# Editing a nanobody against a nitronate monooxygenase domain-containing protein

The eukaryotic target, possibly a single domain: MISMDGFDCGCHPDEEDIGNWVLLAQAAQELQIPFVASGGSATGSQLAAALAMGAEGLNMGTRLMATKEAPIHQGIKEALVKAKGTDTTHVMRTLGNTERVYKNKVVIECRDIEAKQPGEFEAIRRLVSGENYRKSFQETGDAETSVWSCGQSIGLIKDIPSCKDLLESMVAEAEDIIRNRLMSKL

The starting nanobody: QVQLQESGGGLVQPGGSLRLSCAASGLIGSRYISSWYRQAPGKERELVATTNSRDGKKQYADSVKGRFTISRDNAKNTVSLQMNSLKPEDTAVYYCNLWYRGEGGNNDYWGQGTQVTVSS

The two are predicted to dock like this:
Amino acid sequence: MISMDGFDCGCHPDEEDIGNWVLLAQAAQELQIPFVASGGSATGSQLAAALAMGAEGLNMGTRLMATKEAPIHQGIKEALVKAKGTDTTHVMRTLGNTERVYKNKVVIECRDIEAKQPGEFEAIRRLVSGENYRKSFQETGDAETSVWSCGQSIGLIKDIPSCKDLLESMVAEAEDIIRNRLMSKL
Amino acid sequence: QVQLQESGGGLVQPGGSLRLSCAASGLIGSRYISSWYRQAPGKERELVATTNSRDGKKQYADSVKGRFTISRDNAKNTVSLQMNSLKPEDTAVYYCNLWYRGEGGNNDYWGQGTQVTVSS
Repeated sequence: MISMDGFDCGCHPDEEDIGNWVLLAQAAQELQIPFVASGGSATGSQLAAALAMGAEGLNMGTRLMATKEAPIHQGIKEALVKAKGTDTTHVMRTLGNTERVYKNKVVIECRDIEAKQPGEFEAIRRLVSGENYRKSFQETGDAETSVWSCGQSIGLIKDIPSCKDLLESMVAEAEDIIRNRLMSKL
Repeated sequence: QVQLQESGGGLVQPGGSLRLSCAASGLIGSRYISSWYRQAPGKERELVATTNSRDGKKQYADSVKGRFTISRDNAKNTVSLQMNSLKPEDTAVYYCNLWYRGEGGNNDYWGQGTQVTVSS
């Protein structure tokens, strides 16, 4: 089973800037093996849509960070709830290692350095350090002091439920859409 | 976790060549920045060369440009440094470094180093 990661995906999106909508349609046309939709998803309506496009399900990262069980500082979870989908950008594109991240002070600095010194990892290495991430996520809860992965689905996150409540509500929403909304269009 | 093992160091005459290799095991994820660093006695560790696992863009320290070539074999999870036209000032312990950003943050791994000695 293959995971398909489009332009709006957190972590390491495809370098060719293809959005998930188009990428999933291409996968359905070209792949002869099962695949899941990865990145950009947070809702049961997106689950129903991915299934209709031929995916077997969703792989979620950013949405699950904003759950009661996620082992990260409450301050980060609260930043996720407050953020808009336009609060993400890319870093390390000049290194061929593009990552979509939460747009913050450290990220803006990274992008400025990359614009002036493209492809020079040593110039940004300290800003993307694991120590900054650990302090931000485990000690301070300060979303502005580290570089961290975040998908555009951040703009769809409005609460911090339990994992159980989240997953059950997403499945229930998808089933309702399939049984009621989609069937009514036949 | 990730383990890095360097090999290929040794003693060589000025003008000679060596090929360093770094084998990685235990890798998680698909995107890596691979680098070679070196540290001569009494000096700070310095970057020699960098590449990545996707498009293979390469960067070199000015002191080694045209003489050293970094390459990566993604199928074998191996990064190599071809060192040609070696000079006494290239004498150092060479370290393999692998950096990647995973789901839980940044991961920074170092090998134990391999000695390169260029005798005049």

The site combines target helices bearing Met92, Leu95, Phe121, Glu122, Arg125 and Val128 with loops bearing His12, Glu15 and Val147, and a strand bearing Glu99. Both chains are numbered sequentially, without an antibody numbering scheme. Every structure here is predicted, and every outcome is inferred from those predictions, never measured.

## R101K/D108S

What happens when binder Arg101 and Asp108, which form salt bridges with target Glu99 and Arg125 respectively, become lysine and serine?

The mutant ranks worse than the start, with no reliable pose. Lysine keeps the positive charge, but serine cannot pair ionically with Arg125, a plausible cost.

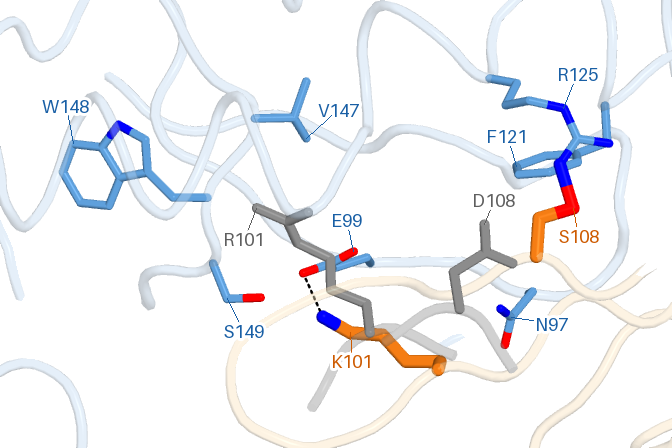
R101K/D108S near target Glu99, Arg125 and Val147, with old side chains gray, new ones orange and target residues blue. Here and below, any dashes link polar atoms that lie close in one sampled model; the text goes by what most predictions agree on, which may be fewer bonds.

## I33K/G104R/G105D/D108Y

Binder Ile33 packs against target Leu95 and Phe121, Gly104 and Gly105 graze target Tyr133, and Asp108 pairs with target Arg125. How does replacing all four fare?

The modelled interface deteriorates, and the binder's placement becomes uncertain. A lysine on a hydrophobic patch and the loss of the acid are both suspects.

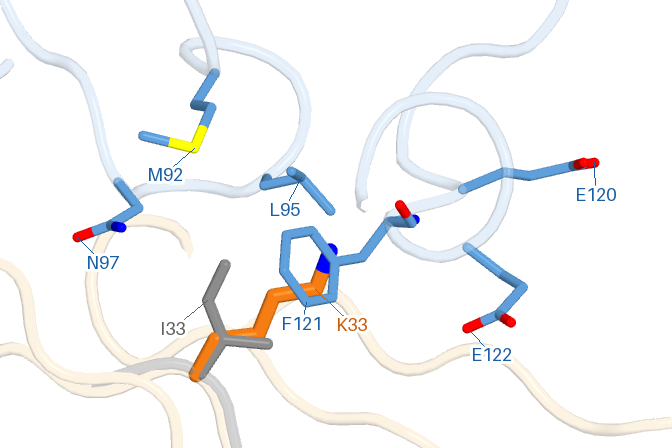
I33K near target Leu95 and Phe121, with the mutant laid onto the earlier pose.

## R31Y/G104L/G105Y/D108K

Binder Arg31 rests on target His12, pairs with Glu15 and hydrogen-bonds to the Pro13 and Thr98 backbones. What if it changes along with the same two glycines and Asp108?

This mutant ranks worse and finds no convincing pose. Both edited salt-bridge partners lose their original charge, and Lys108 might repel target Arg125.

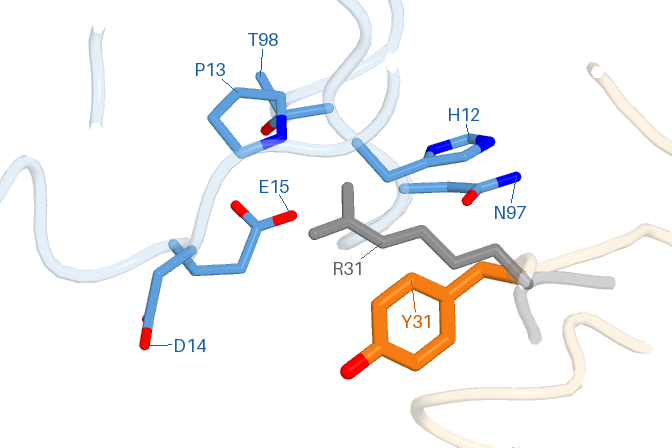
R31Y near target His12, Pro13, Glu15 and Thr98.

## G105R/D108G

What follows when binder Gly105, at the edge of target Tyr133, gains a charge while Asp108, opposite target Arg125, loses its side chain?

It ranks worse, with no dependable pose. Glycine presumably leaves Arg125 without its ionic partner.

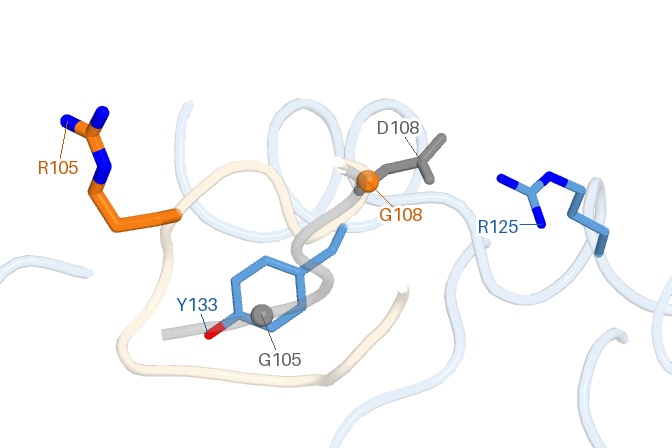
G105R/D108G near target Arg125 and Tyr133, with the mutant laid onto the earlier pose.

## N52H/D108R

Binder Asn52 hydrogen-bonds to the backbone of target Leu95, and Asp108 pairs with target Arg125. How do histidine and arginine compare?

The modelled interface deteriorates, leaving the pose unresolved. Every mutant so far removes Asp108, which suggests that its salt bridge matters, although it never changes alone.

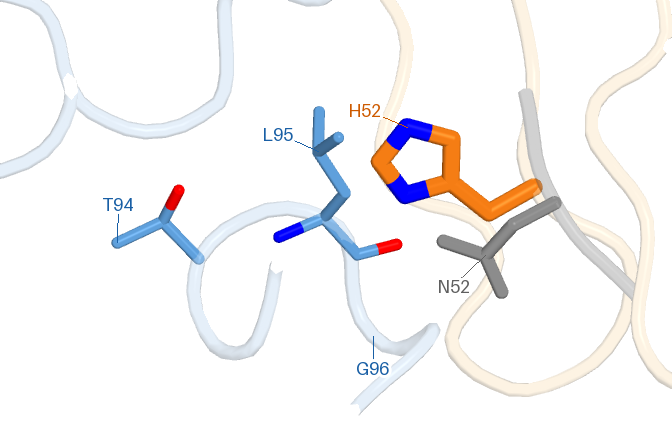
N52H near target Thr94, Leu95 and Gly96.

## E103G

Binder Glu103, in CDR3, makes no lasting contact with the target. What does removing its side chain do?

The mutant ranks better and becomes the best design so far. Gly103 only brushes target Tyr133, while binder Lys57 gains a hydrogen bond to the target's Thr94 backbone. Glycine may let the loop settle more easily.

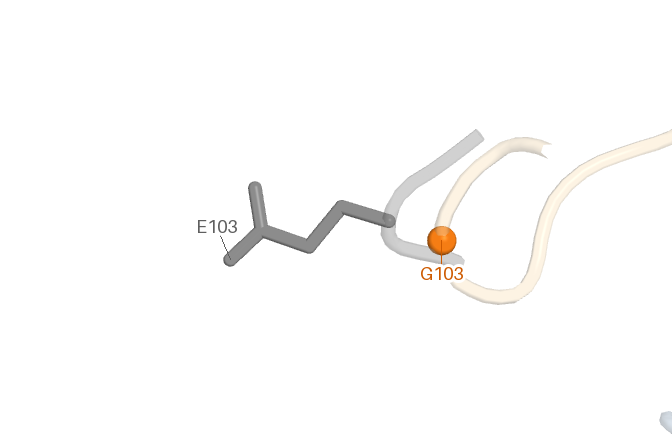
E103G, with no target residue close enough to draw.

## G104F

Binder Gly104 just reaches target Tyr133. What does an aromatic ring do here?

The ranking is about the same, so the edit is set aside. Phe104 packs against target Tyr133 and Phe137, a natural aromatic match, but the added contacts bring no clear predicted gain.

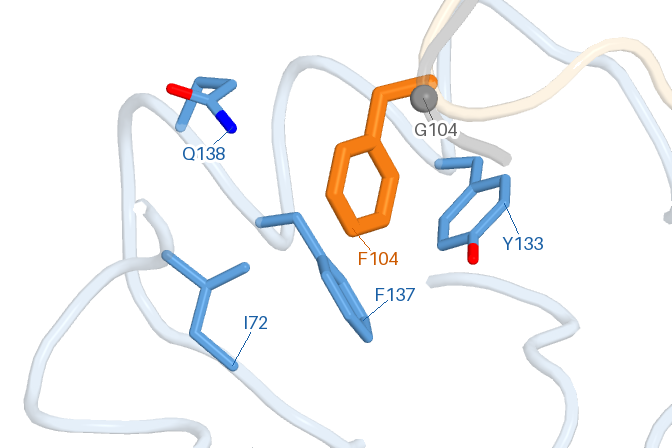
G104F near target Tyr133 and Phe137.

## R31K

In the best design so far, binder Arg31 lies against target His12 and hydrogen-bonds to the Thr98 backbone. How does lysine compare?

The modelled interface holds level, and arginine stays. Lys31 still packs on His12 and bonds to that residue's backbone instead, so either long, positive side chain seems to serve.

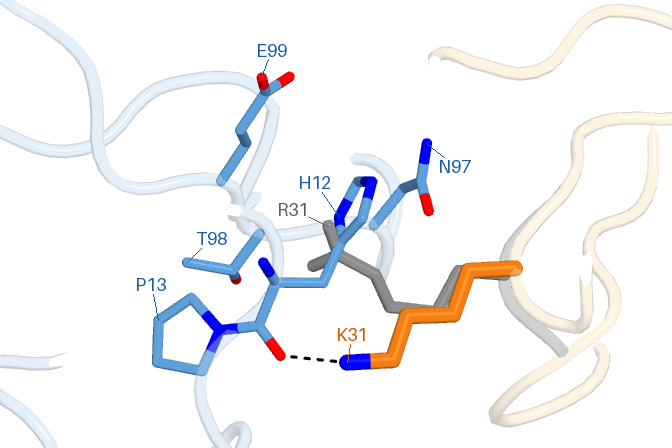
R31K near target His12 and Thr98.

## R31H/W99V/R101H/N107H

Binder Trp99 covers target Met92, Phe121 and Val128, and Arg101 pairs with target Glu99. Arg31 lies on target His12, and Asn107 bonds to the target's Gly130 backbone. What if all four change?

The mutant ranks worse, without a trustworthy pose. Valine is probably too small for the hydrophobic surface that tryptophan covers, though the other edits may contribute.

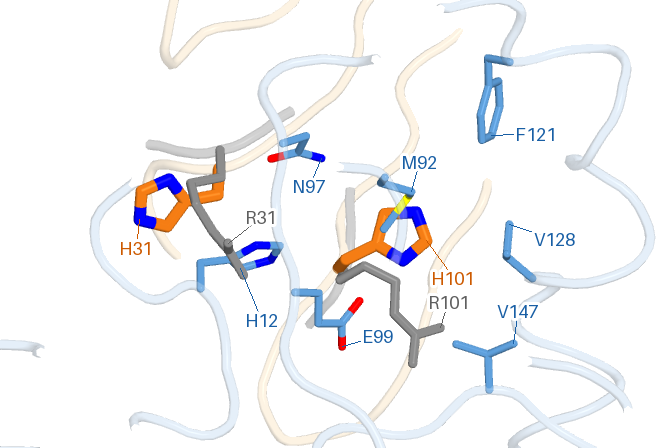
R101H and R31H near target His12, Met92, Glu99 and Val147.

## G104F/N106H

Binder Gly104 skims target Tyr133, and Asn106 has no stable contact. What do two rings do together?

The modelled interface improves, and both edits are kept. The pose shifts: Phe104 packs against target Gly61, Met65 and Phe137, and its backbone bonds to Tyr133 and Ser149. His106 hydrogen-bonds to target Glu99 and the Val128 backbone, while binder Arg101 gives up its backbone bonds to target Val128 and Val147.

Since G104F alone is neutral, N106H makes the difference here, perhaps by favoring a pose that seats the phenylalanine more deeply.

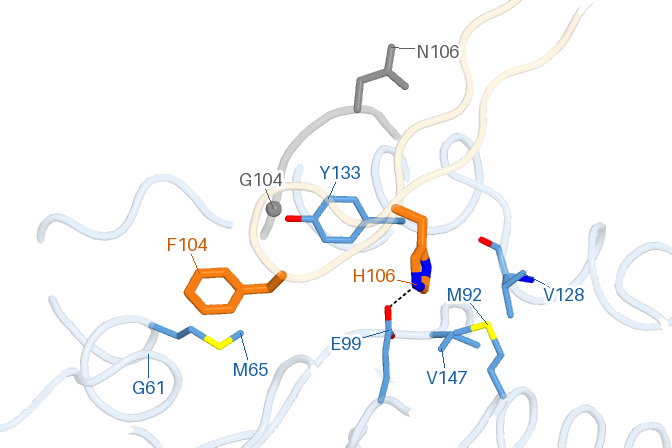
G104F/N106H near target Gly61, Met65, Glu99 and Tyr133, with the old binder laid onto the new pose.

## R101Y/G103F

Binder Arg101 now packs against target His12 and Glu99, and Gly103 brushes target Tyr133. How do aromatics fare at these positions?

The mutant ranks far worse. Tyr101 keeps that packing and adds target Cys11, but Phe103 finds no steady partner. Binder Phe104 loses target Gly61, Met65 and its bond to Ser149, suggesting that the added bulk unseats it.

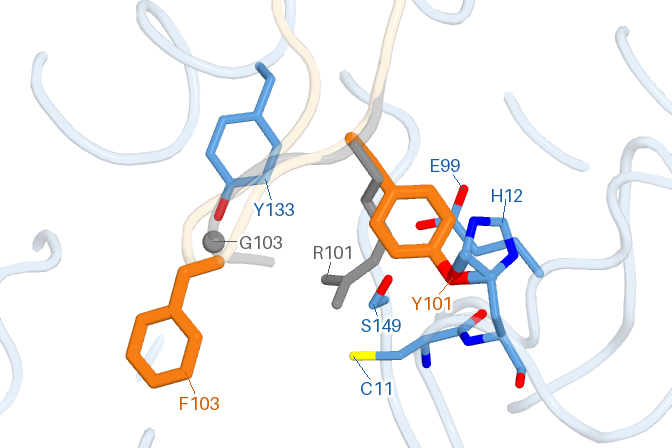
R101Y/G103F near target Cys11, His12, Glu99 and Tyr133.

## R31Q/R54T/F104Y/H106K

Binder Arg31 pairs with target Glu15, and Arg54 grazes Glu15 and Gly96. Phe104 sits against target Met65 and Phe137, and His106 bonds to target Glu99. What comes of replacing them?

The modelled interface deteriorates. Thr54 gains a backbone bond to target Gly96, but Gln31 loses the salt bridge, and neither Tyr104 nor Lys106 holds a contact. Tyrosine's hydroxyl may suit the hydrophobic pocket poorly, though no edit is isolated.

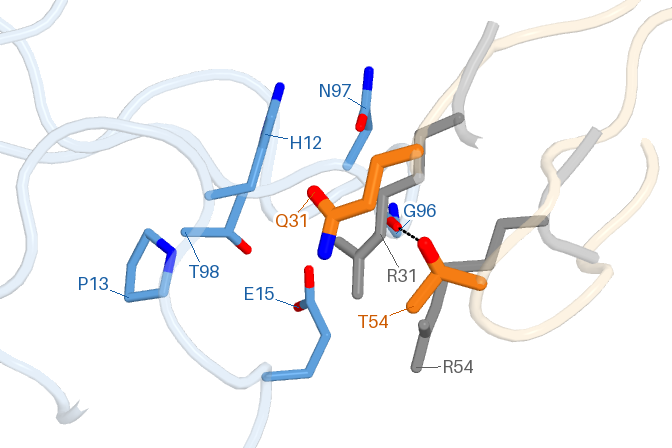
R31Q and R54T near target His12, Glu15 and Gly96.

## Y32S/R54G/R101H/G102E

Binder Tyr32 has no regular partner, Arg54 and Gly102 skim target Gly96 and Tyr133 respectively, and Arg101 packs on target His12 and Glu99. Where does this combination rank?

It ranks better, and all four edits carry forward. His101 packs against target Cys11 and His12 and hydrogen-bonds to Glu99 and Ser149, while binder Phe104 adds packing on target Tyr133. The other edited residues make little or no contact.

A compact polar ring may suit this spot, but the credit is shared, and R101H also appears in an earlier mutant that ranks worse.

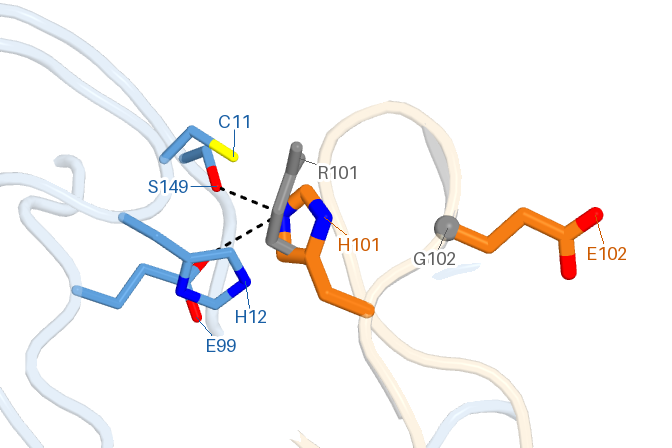
R101H and G102E near target Cys11, His12, Glu99 and Ser149.

## I33L

Binder Ile33 packs against target Phe121. Does moving its branch point matter?

The ranking hardly moves, and the edit is not kept. Leu33 retains Phe121 and adds target Asn97, while binder Trp99 and Asp108 lose bonds to the target backbone. Gains and losses may cancel.

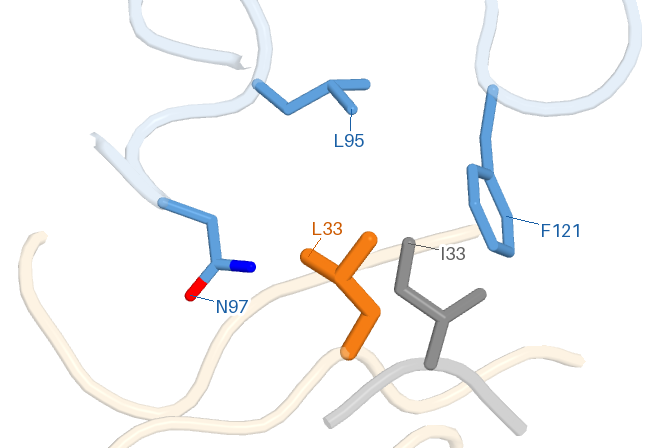
I33L near target Leu95, Asn97 and Phe121.

## I33L/Y100I

What if the same edit opposite target Phe121 is joined by one at binder Tyr100, which has no consistent target contact?

The modelled interface improves, and both edits are adopted. Leu33 again touches target Asn97 and Phe121, and the backbone of binder His106 gains a bond to target Arg134. Comparison with I33L alone credits Y100I in this setting. Ile100 makes no steady contact either, so it may act indirectly through loop shape.

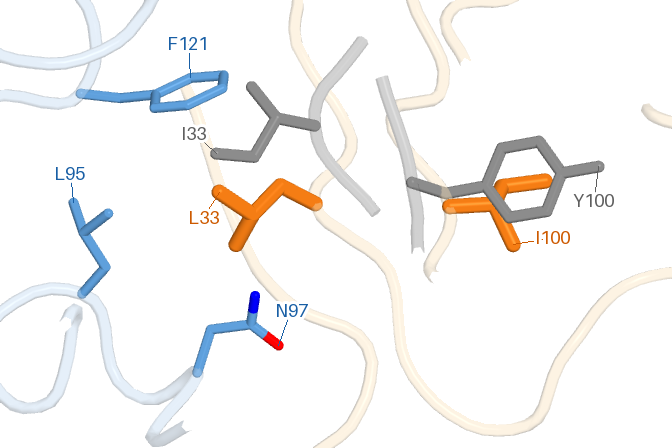
I33L/Y100I, with target Leu95, Asn97 and Phe121 drawn.

## L33N/D55M/G103Y/G105V

Binder Leu33 packs on target Asn97 and Phe121, Asp55 grazes target Gly96, and Gly103 and Gly105 brush target Tyr133. How does changing all four turn out?

The mutant ranks far worse. The pose shifts, with Met55 packing on target Leu95 and Gly96, and Val105 on Tyr133. Binder Phe104 loses its Tyr133 packing, and Asn52 its bond to the Leu95 backbone. A polar residue at 33 or renewed bulk at 103 could be responsible.

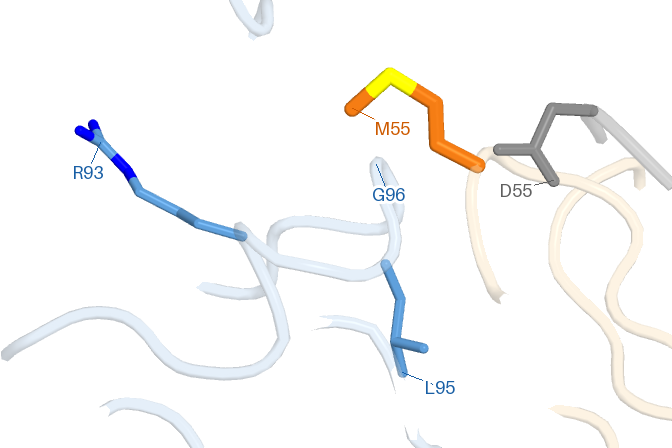
D55M near target Arg93, Leu95 and Gly96, with the old binder laid onto the new pose.

## What the predictions favor

The best design overall carries Y32S/I33L/R54G/Y100I/R101H/G102E/E103G/G104F/N106H and ranks far better than the start, with a confidently predicted interface.

Its sequence: QVQLQESGGGLVQPGGSLRLSCAASGLIGSRSLSSWYRQAPGKERELVATTNSGDGKKQYADSVKGRFTISRDNAKNTVSLQMNSLKPEDTAVYYCNLWIHEGFGHNDYWGQGTQVTVSS

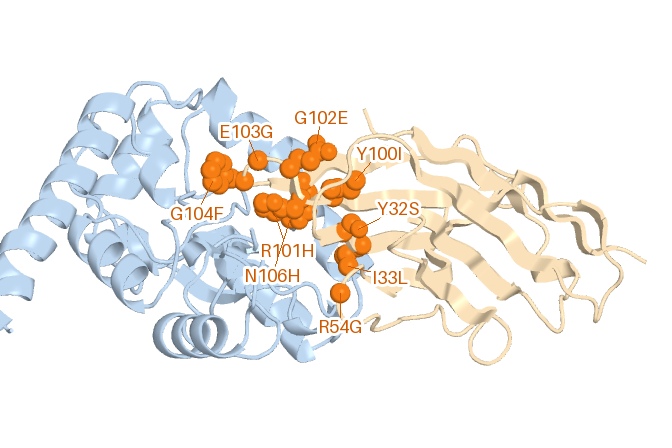
The whole final complex, with the target pale blue, the binder pale orange and side chains that differ from the start as orange spheres.

The predictions favor hydrophobic binder residues at three places: Trp99 over target Met92, Phe121 and Val128; leucine or isoleucine at 33 against Phe121; and Phe104 among target Met65, Tyr133 and Phe137, supported by binder His106.

Polar contacts surround them. Binder Asp108 supplies an acid for target Arg125, which binder Tyr37 and Asn97 also hydrogen-bond. Binder His101 bonds to target Glu99 and Ser149, Asn52 to the target's Leu95 and Gly96 backbones, and a long, positive side chain suits position 31 beside target His12 and Glu15. Glycine is favored at binder position 103, as is isoleucine at 100.

Avoid removing Asp108, shrinking Trp99, making position 33 polar, adding a hydroxyl to Phe104 or placing an aromatic at 103. Each of these cautions comes from mutants with several edits, so each remains an inference.